# Fitting a nanobody to a helical surface of a Sulfolobus protein

A binder for this site has to cover nonpolar side chains interspersed with acids, amines and amides, without burying a polar group that has no partner. The site lies on the helices of a conserved protein from Sulfolobus acidocaldarius, and the binder is a nanobody. Nothing here has been made or tested: structures and binding effects alike are predictions.

Target sequence: MSIDKDFLLIQDMILAKTSIEKALLHVNSRNEKTVYSWVQRELSGFFRKYSKNKDLANDIIKIQECISKEDYICLKQQLLSTKKKIEDQIDLLYKSMYRRAS

Starting nanobody: QVQLVESGGGSVQAGGSLRLSCVASGDTSSVYRYGWFRQAPGKEREGVAALIKRNGKTYYADSVKGRFTVSLDNAKNTVYLQMNSLKPEDTALYYCAAIRIRRLSDGRYLFTAYWGQGTQVTVSA

Here is the predicted structure of the unmutated complex.
């Protein structure tokens, strides 16, 4: 992947991380009856963009299952796990860019 | 913490120009890069332009190359987006972001984004 494409991918992944962080704010601030619809709405763009992404598709399925079961603990844990995975992917991509520039 | 305030949005006719400003305040010395993003009605937010603070290198989405220019005035901590030859497709809420990078003790790099509130750009046919 060229350095220009890596740069644009990092921007997209920062946006993805932001969506997860906003979903976590809903989890921490909404009551259990309304939280699932707020998270679904917040993450609708993320779900559409990454549903076929090999690294994130399974995470999306798990988040959607937690929402469907209205399982608050599952949802919070899966959002935190997905956030960490995105952070790790950004790190790897940045290091790959750094390695190619040297 | 970094605070960002965008300004300069407005309405113009196709072919026109606008310059957006983004004033950064707070701990700007730790900023790795600035970015401009936009979100059009019914679309996902997308990256438009970025500038690496240390060396001034810039990157653009293909849809804006040759028409938009990102720049930084370090003395004013202000990032600009000069938008020329505007098209109706450029209509969107435009956001500025400051991206800090931190190296963790385990050697991983953590990217943190700070976002502005956005400024509306409307381009009529």
């Amino acid at each position: 992947m060229s350095i220009d494409k890596d740069f644009l991918l990092i921007q997209d992944m920062i946006l993805a991380k932001t969506s997860i962080e906003k979903a976590l704010l809903h989890v921490n601030s909404r009551n259990e009856k309304t939280v699932y619809s707020w998270v679904q709405r917040e993450l609708s763009g993320f779900f559409r963009k990454y549903s076929k992404n090999k690294d994130l598709a399974n995470d999306i399925i798990k988040i959607q299952e937690c929402i469907s079961k209205e399982d608050y603990i599952c949802l919070k844990q899966q959002l935190l796990s997905t956030k960490k995975k995105i952070e790790d992917q950004i790190d790897l991509l940045y290091k790959s860019m750094y390695r190619r520039a040297s | 913490q970094v605070q960002l305030v965008e300004s300069g949005g407005g309405s113009v006719q196709a072919g026109g120009s606008l310059r957006l400003s983004c004033v950064a305040s707070g701990d700007t010395s730790s900023v790795y890069r600035y970015g401009w993003f936009r979100q059009a009605p019914g679309k996902e937010r997308e990256g438009v332009a970025a500038l690496i603070k240390r060396n001034g290198k810039t990157y653009y989405a293909d849809s804006v190359k040759g028409r938009f220019t990102v720049s930084l005035d370090n003395a004013k901590n202000t990032v600009y987006l000069q938008m020329n030859s505007l098209k109706p497709e450029d209509t969107a809420l435009y956001y500025c972001a400051a991206i800090r990078i931190r190296r963790l003790s385990d050697g991983r790099y953590l990217f943190t984004a700070y976002w502005g509130q956005g400024t509306q750009v409307t381009v009529s046919a």

Residues are numbered sequentially along each chain, without an antibody numbering scheme. Each design alters the running best, initially the starting nanobody, and is compared with it.

## CDR1, CDR2 and their CDR3 neighbours

The first design makes Y59T in CDR2, where tyrosine packs against the target's Asp4 and Phe7. For binding, the substitution is predicted to be harmful. Threonine keeps both contacts, and the binder's Lys57 gains a salt bridge to Asp4, so the contacts do not explain the loss.

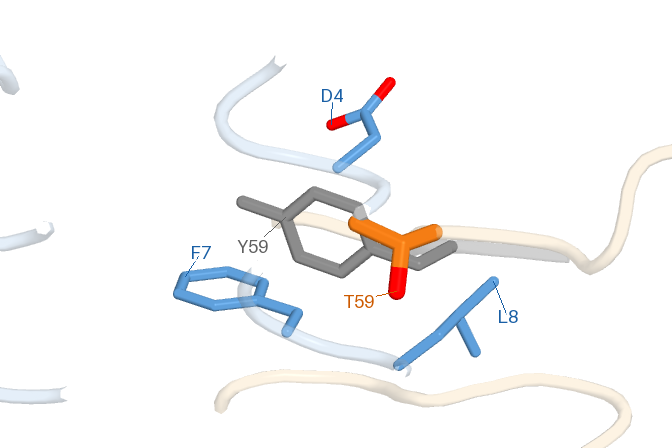
Y59T beside Asp4, Phe7 and Leu8, with the old side chain gray, the new one orange and target residues blue. The close-ups each come from a single predicted structure, whose polar contacts are dashed; the description keeps to bonds found in a majority of the models.

Next, Y32F in CDR1 accompanies F111L in CDR3. Tyr32 rests on the target's Tyr94, while Phe111 covers its Ile10, Ile14, Ile90 and Tyr94 and makes a backbone hydrogen bond to Lys17. The thing to know about this pair is that it weakens the predicted interaction. Phe32 adds the target's Tyr98, but Leu111 gives up Ile10 and Tyr94. Either substitution could be responsible.

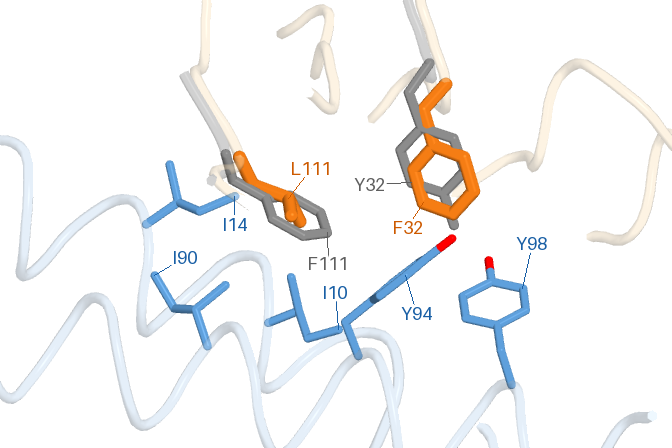
F111L and Y32F with the target's Ile10, Ile14, Ile90, Tyr94 and Tyr98.

Y32F alone removes just the hydroxyl from the ring lying on the target's Tyr94. The computed verdict is an impaired binder. The contact survives and no cause is apparent, but Y32F could account for the pair's result.

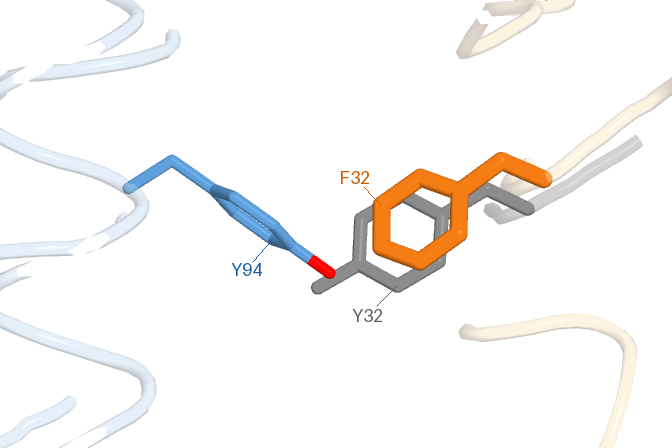
Y32F next to the target's Tyr94.

Y59F and I99F come together, replacing the tyrosine on the target's Asp4 and Phe7 and a CDR3 isoleucine on its Ile14. For predicted binding, they are very harmful. No reliable binding arrangement emerges. A ring at 99 may be too bulky, though neither substitution is isolated.

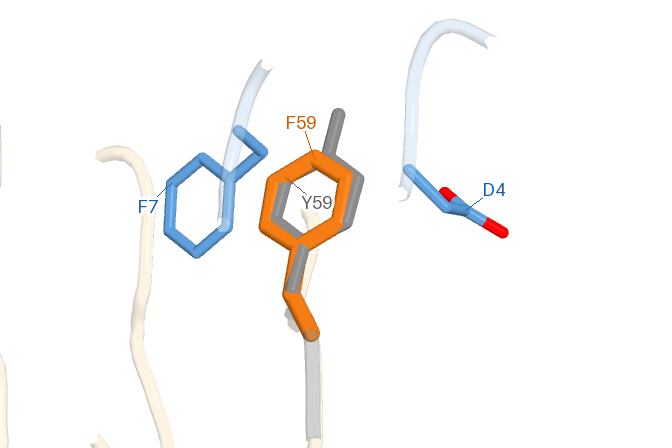
Y59F, overlaid on the earlier design's pose, with the target's Asp4 and Phe7.

## CDR3 along the helices

F111Y adds a hydroxyl to the ring covering the target's Ile10, Ile14, Ile90 and Tyr94. This is expected to weaken the interaction sharply. The complex cannot be modelled with confidence, plausibly because the hydroxyl would sit among nonpolar groups without a hydrogen-bonding partner.

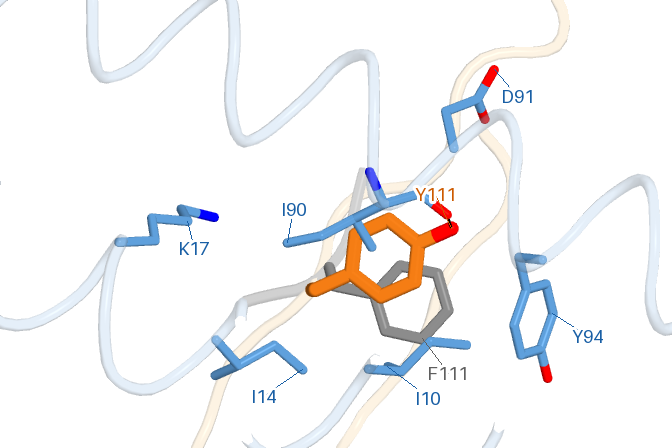
F111Y among the target's Ile10, Ile14, Lys17, Ile90, Asp91 and Tyr94.

A113V enlarges an alanine that only grazes the target's Ile14. The predicted verdict is a badly impaired binder. Its placement becomes uncertain, suggesting that a light contact need not mean room for a branched side chain.

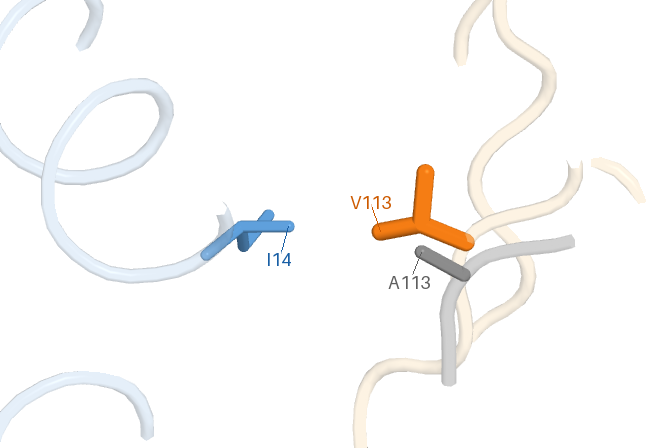
A113V near the target's Ile14.

Y109F alters a tyrosine that packs on the target's Tyr94 and Lys95 and hydrogen-bonds through its backbone to Asp91. For binding, the substitution is computed to be inconsequential. Phenylalanine keeps all these contacts, so the hydroxyl seems dispensable. The running best still retains tyrosine.

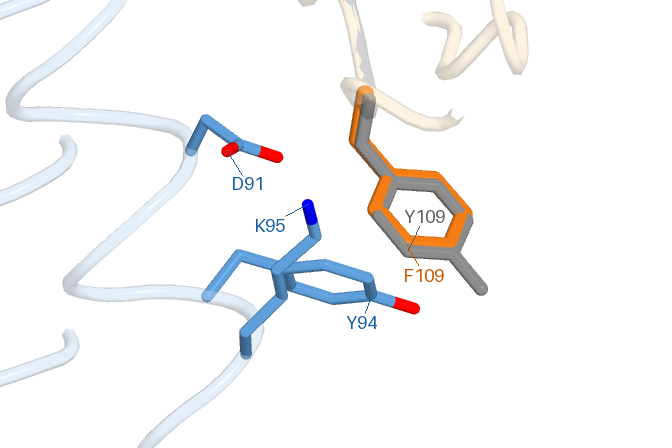
Y109F with the target's Asp91, Tyr94 and Lys95.

R108N replaces an arginine that forms a salt bridge with the target's Asp88 and lies against Asp91, although near the like-charged Lys84. The thing to know is that it greatly weakens the predicted interaction. No dependable pose remains. Short, neutral asparagine presumably lacks the reach and charge to engage these acids.

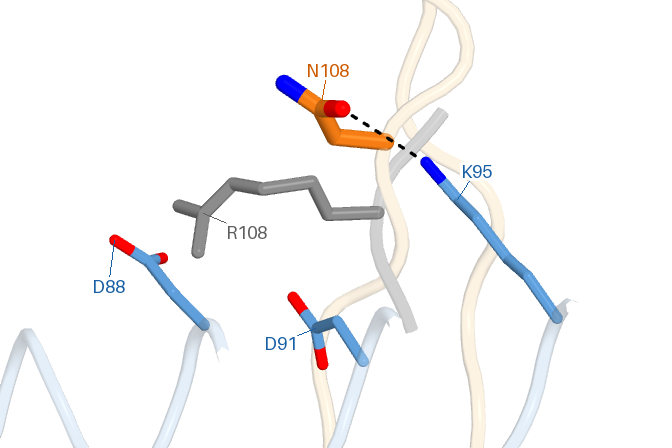
R108N with the target's Asp88, Asp91 and Lys95.

Y109H with F111T replaces both the ring on the target's Tyr94 and Lys95 and the ring over its isoleucine cluster. The modelled verdict is a severely impaired binder. It has no convincing position on the target. Both replacements are smaller and more polar, which probably costs nonpolar packing, but their shares cannot be separated.

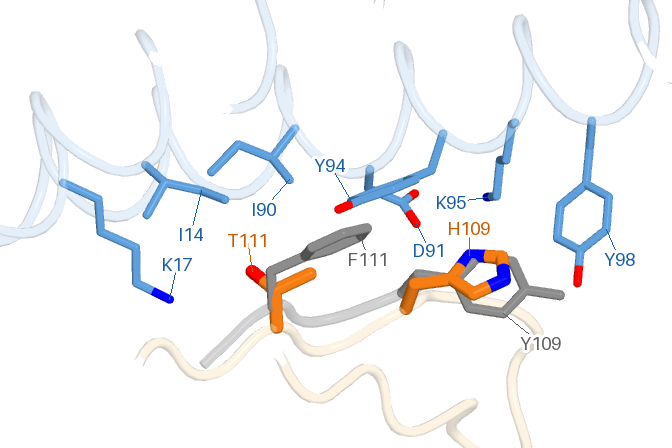
F111T and Y109H with the target's Ile14, Lys17, Ile90, Asp91, Tyr94, Lys95 and Tyr98.

Y109R puts a positive charge in place of the ring against the target's Tyr94 and Lys95. For binding, this is predicted to be very harmful. Arginine gains a salt bridge to Asp91 but sits near the positive Lys95, and the binder's Gly107 loses its backbone hydrogen bond to that lysine. The new ion pair apparently cannot repay the repulsion and the lost ring.

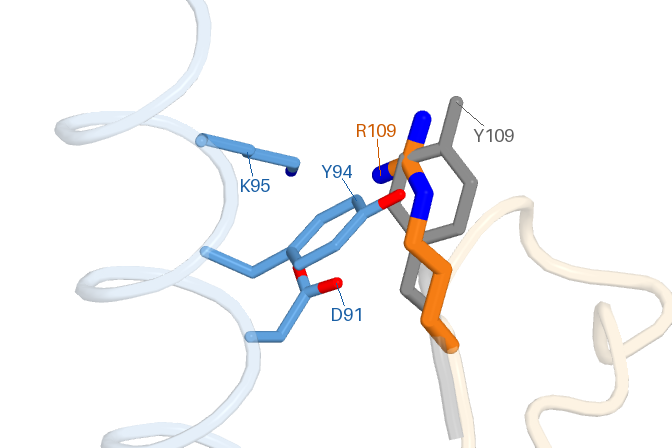
Y109R beside the target's Asp91, Tyr94 and Lys95.

A113I places a larger branched group where alanine brushes the target's Ile14. It weakens the computed interaction drastically. As with valine, no trustworthy pose results, which supports the inference of crowding.

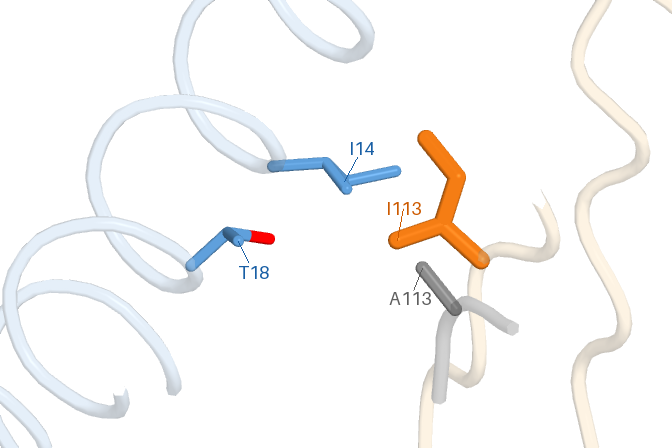
A113I near the target's Ile14 and Thr18.

## CDR1 and CDR3 across the nonpolar patch

R33F is paired with F111L. Arg33, in CDR1, lies against the target's Phe7 and Gln11 without a salt bridge, and Phe111 covers the isoleucine cluster and Tyr94. The predicted verdict is an improved binder, and this design becomes the running best.

Phe33 keeps arginine's contacts and reaches the target's Ile14, while the binder's Ala49 gains a backbone hydrogen bond to Gln11. Leu111 retains only Ile90 and the backbone bond to Lys17. Trading an unpaired charge for a ring may suit this patch, with leucine perhaps making room, but neither substitution can be credited alone.

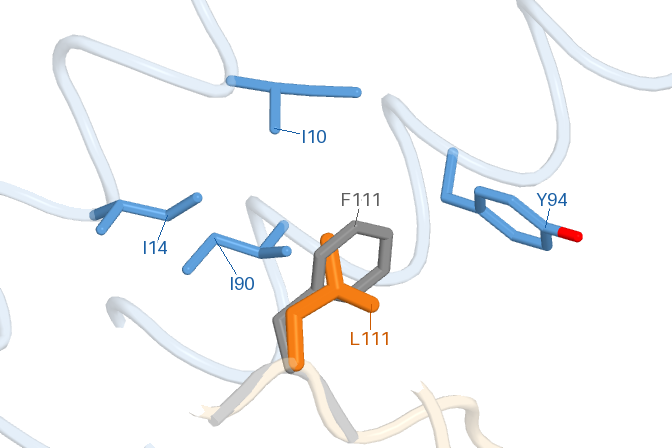
F111L with the target's Ile10, Ile14, Ile90 and Tyr94.

F33L and G35P replace the new ring on the target's Phe7, Gln11 and Ile14 and a glycine that just skims Gln11. For predicted binding, the combination is very harmful. Leu33 holds no consistent contact. Pro35 packs on Gln11 and the binder's Leu111 reaches the target's Ile10, but binder residues Ala49 and Ala50 lose Gln11 and Phe7, respectively. The missing ring or proline's backbone constraint could be the cause.

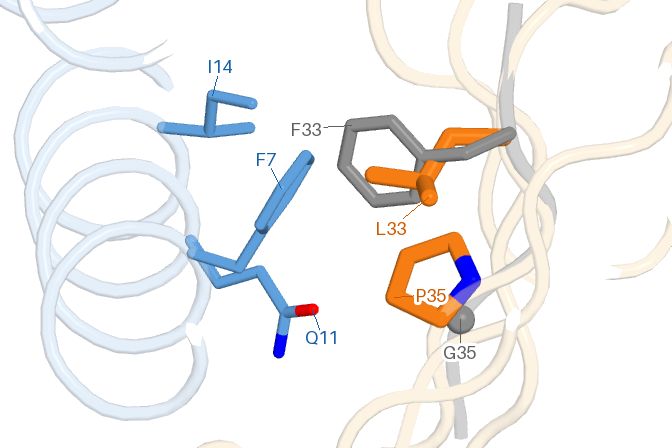
F33L and G35P with the target's Phe7, Gln11 and Ile14.

Y32F returns, now alongside Phe33 and Leu111, again altering the ring on the target's Tyr94. Here it strengthens the predicted interaction and joins the running best. Phe32 also reaches the target's Phe7 and Met97, although the binder's Ala49 loses its bond to Gln11. The changed neighbours may let the ring settle into packing unavailable in the starting design.

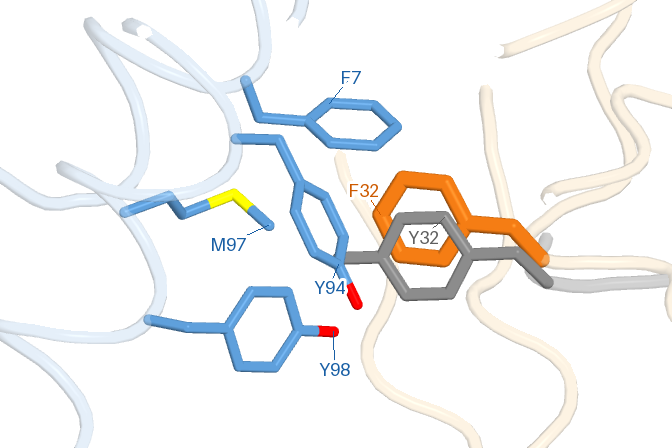
Y32F with the target's Phe7, Tyr94, Met97 and Tyr98.

## The charged edge of CDR3

Y109S removes the ring lying on the target's Tyr94 and Lys95. The computed verdict is a much poorer binder. Serine keeps the backbone bond to Asp91 and contact with Tyr94 but loses Lys95. Since phenylalanine was tolerated, the ring's broad surface seems to be what matters.

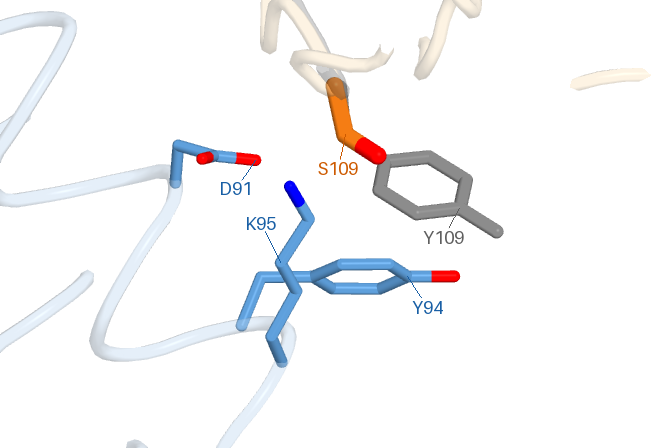
Y109S with the target's Asp91, Tyr94 and Lys95.

R108E and A113S replace the arginine paired with the target's Asp88 and the alanine at the edge of its Ile14. For binding, they are expected to be very harmful. The pose becomes unreliable. Glutamate would face the acidic Asp88 and Asp91, a likely source of repulsion, though serine's role is unresolved.

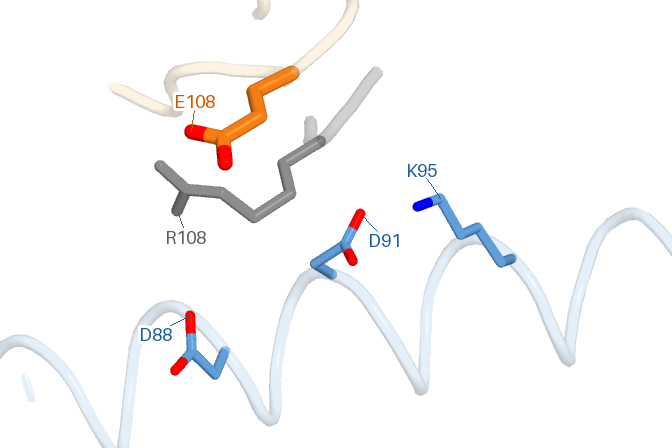
R108E, overlaid on the earlier design's pose, with the target's Asp88, Asp91 and Lys95.

## CDR2 and CDR1 around the target's Phe7

Y59T is tried in the current background, again replacing the tyrosine on the target's Asp4 and Phe7. It strengthens the modelled interaction and is carried into the running best. Threonine keeps Phe7 and hydrogen-bonds to Gln11, while the binder's Lys57 gains packing on the target's Ile3. Neither gain appeared in the earlier attempt, so the intervening substitutions may have shifted how this region sits.

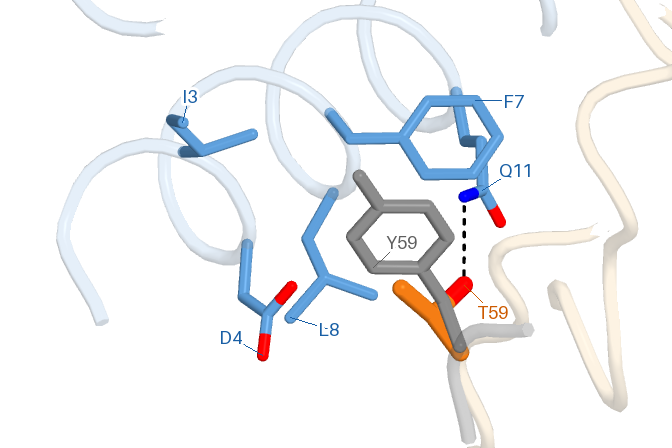
Y59T with the target's Ile3, Asp4, Phe7, Leu8 and Gln11.

K57H replaces the CDR2 lysine that packs on the target's Ile3 and forms a salt bridge with Asp4. The predicted verdict is an equivalent binder, and lysine stays. Histidine hydrogen-bonds to Asp4, which the binder's Thr59 now also touches, perhaps offsetting the lost contacts.

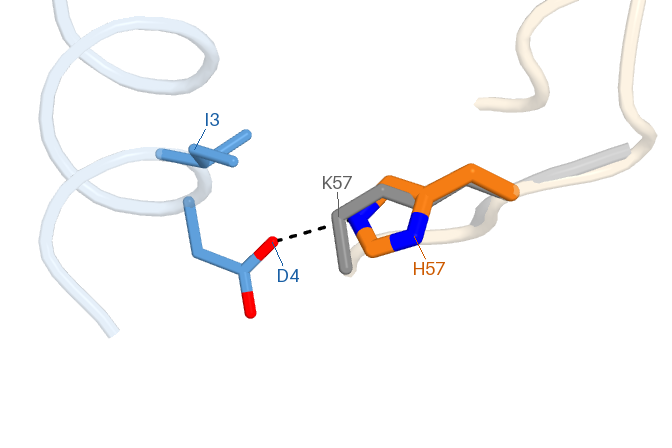
K57H beside the target's Ile3 and Asp4.

F33M exchanges the ring on the target's Phe7 and Gln11 for a flexible chain. For binding, it is predicted to be very harmful. Methionine only brushes Phe7, Ile10 and Gln11. Despite new contacts from the binder's Ala49 to Gln11 and Thr59 to Asp4, its Ala50 loses Phe7, Lys57 loses Ile3, and Thr59 loses its hydrogen bond. The ring may therefore help position CDR2 as well.

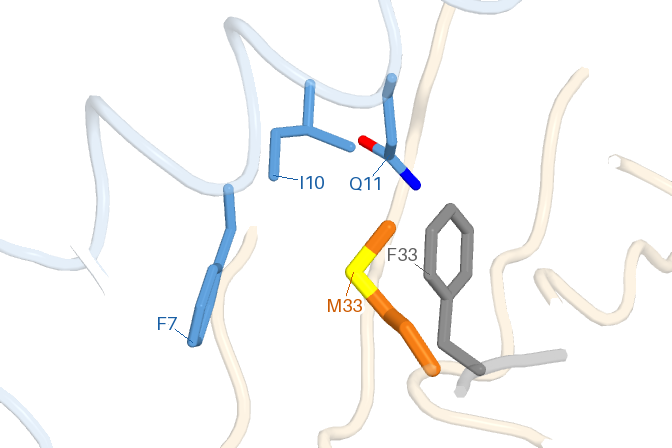
F33M with the target's Phe7, Ile10 and Gln11.

## The whole interface

The best design carries Y32F, R33F, Y59T and F111L. It is predicted to bind far better than the start, with a confidently modelled interface.

Final nanobody: QVQLVESGGGSVQAGGSLRLSCVASGDTSSVFFYGWFRQAPGKEREGVAALIKRNGKTTYADSVKGRFTVSLDNAKNTVYLQMNSLKPEDTALYYCAAIRIRRLSDGRYLLTAYWGQGTQVTVSA

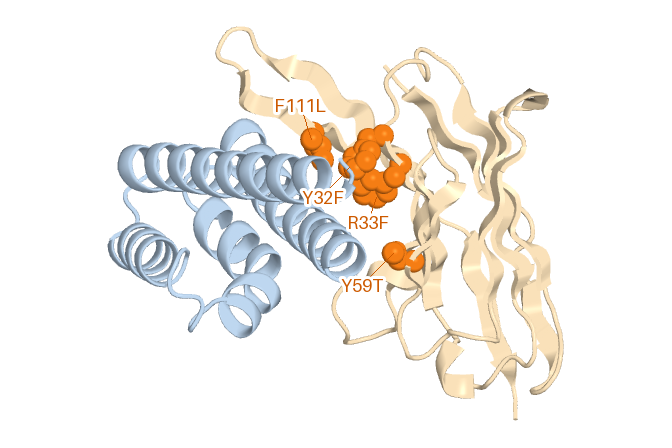
The final complex, with the target pale blue, the binder pale orange and the side chains that differ from the start as orange spheres.

The predictions favor phenylalanine at binder position 33, against the target's Phe7 and Gln11. With Phe33 and Leu111 present, they favor Phe32 on the target's Tyr94 and Met97, and then Thr59 bonding to Gln11. Both of those substitutions lower predicted binding in the starting design, so their value depends on their neighbours. At 57, lysine or histidine can serve the target's Asp4.

In CDR3, the predictions favor arginine at 108 for the target's Asp88, tyrosine or phenylalanine at 109 over its Tyr94 and Lys95, a nonpolar residue at 111 against its Ile90, and a small alanine at 113. The framework also contacts the target's Leu15 and pairs the binder's Glu44 with the target's Arg48, though no design probes these contacts. The predictions argue against losing the ring at 33 or 109, removing the positive charge at 108, and adding a hydroxyl at 111 or branched bulk at 113.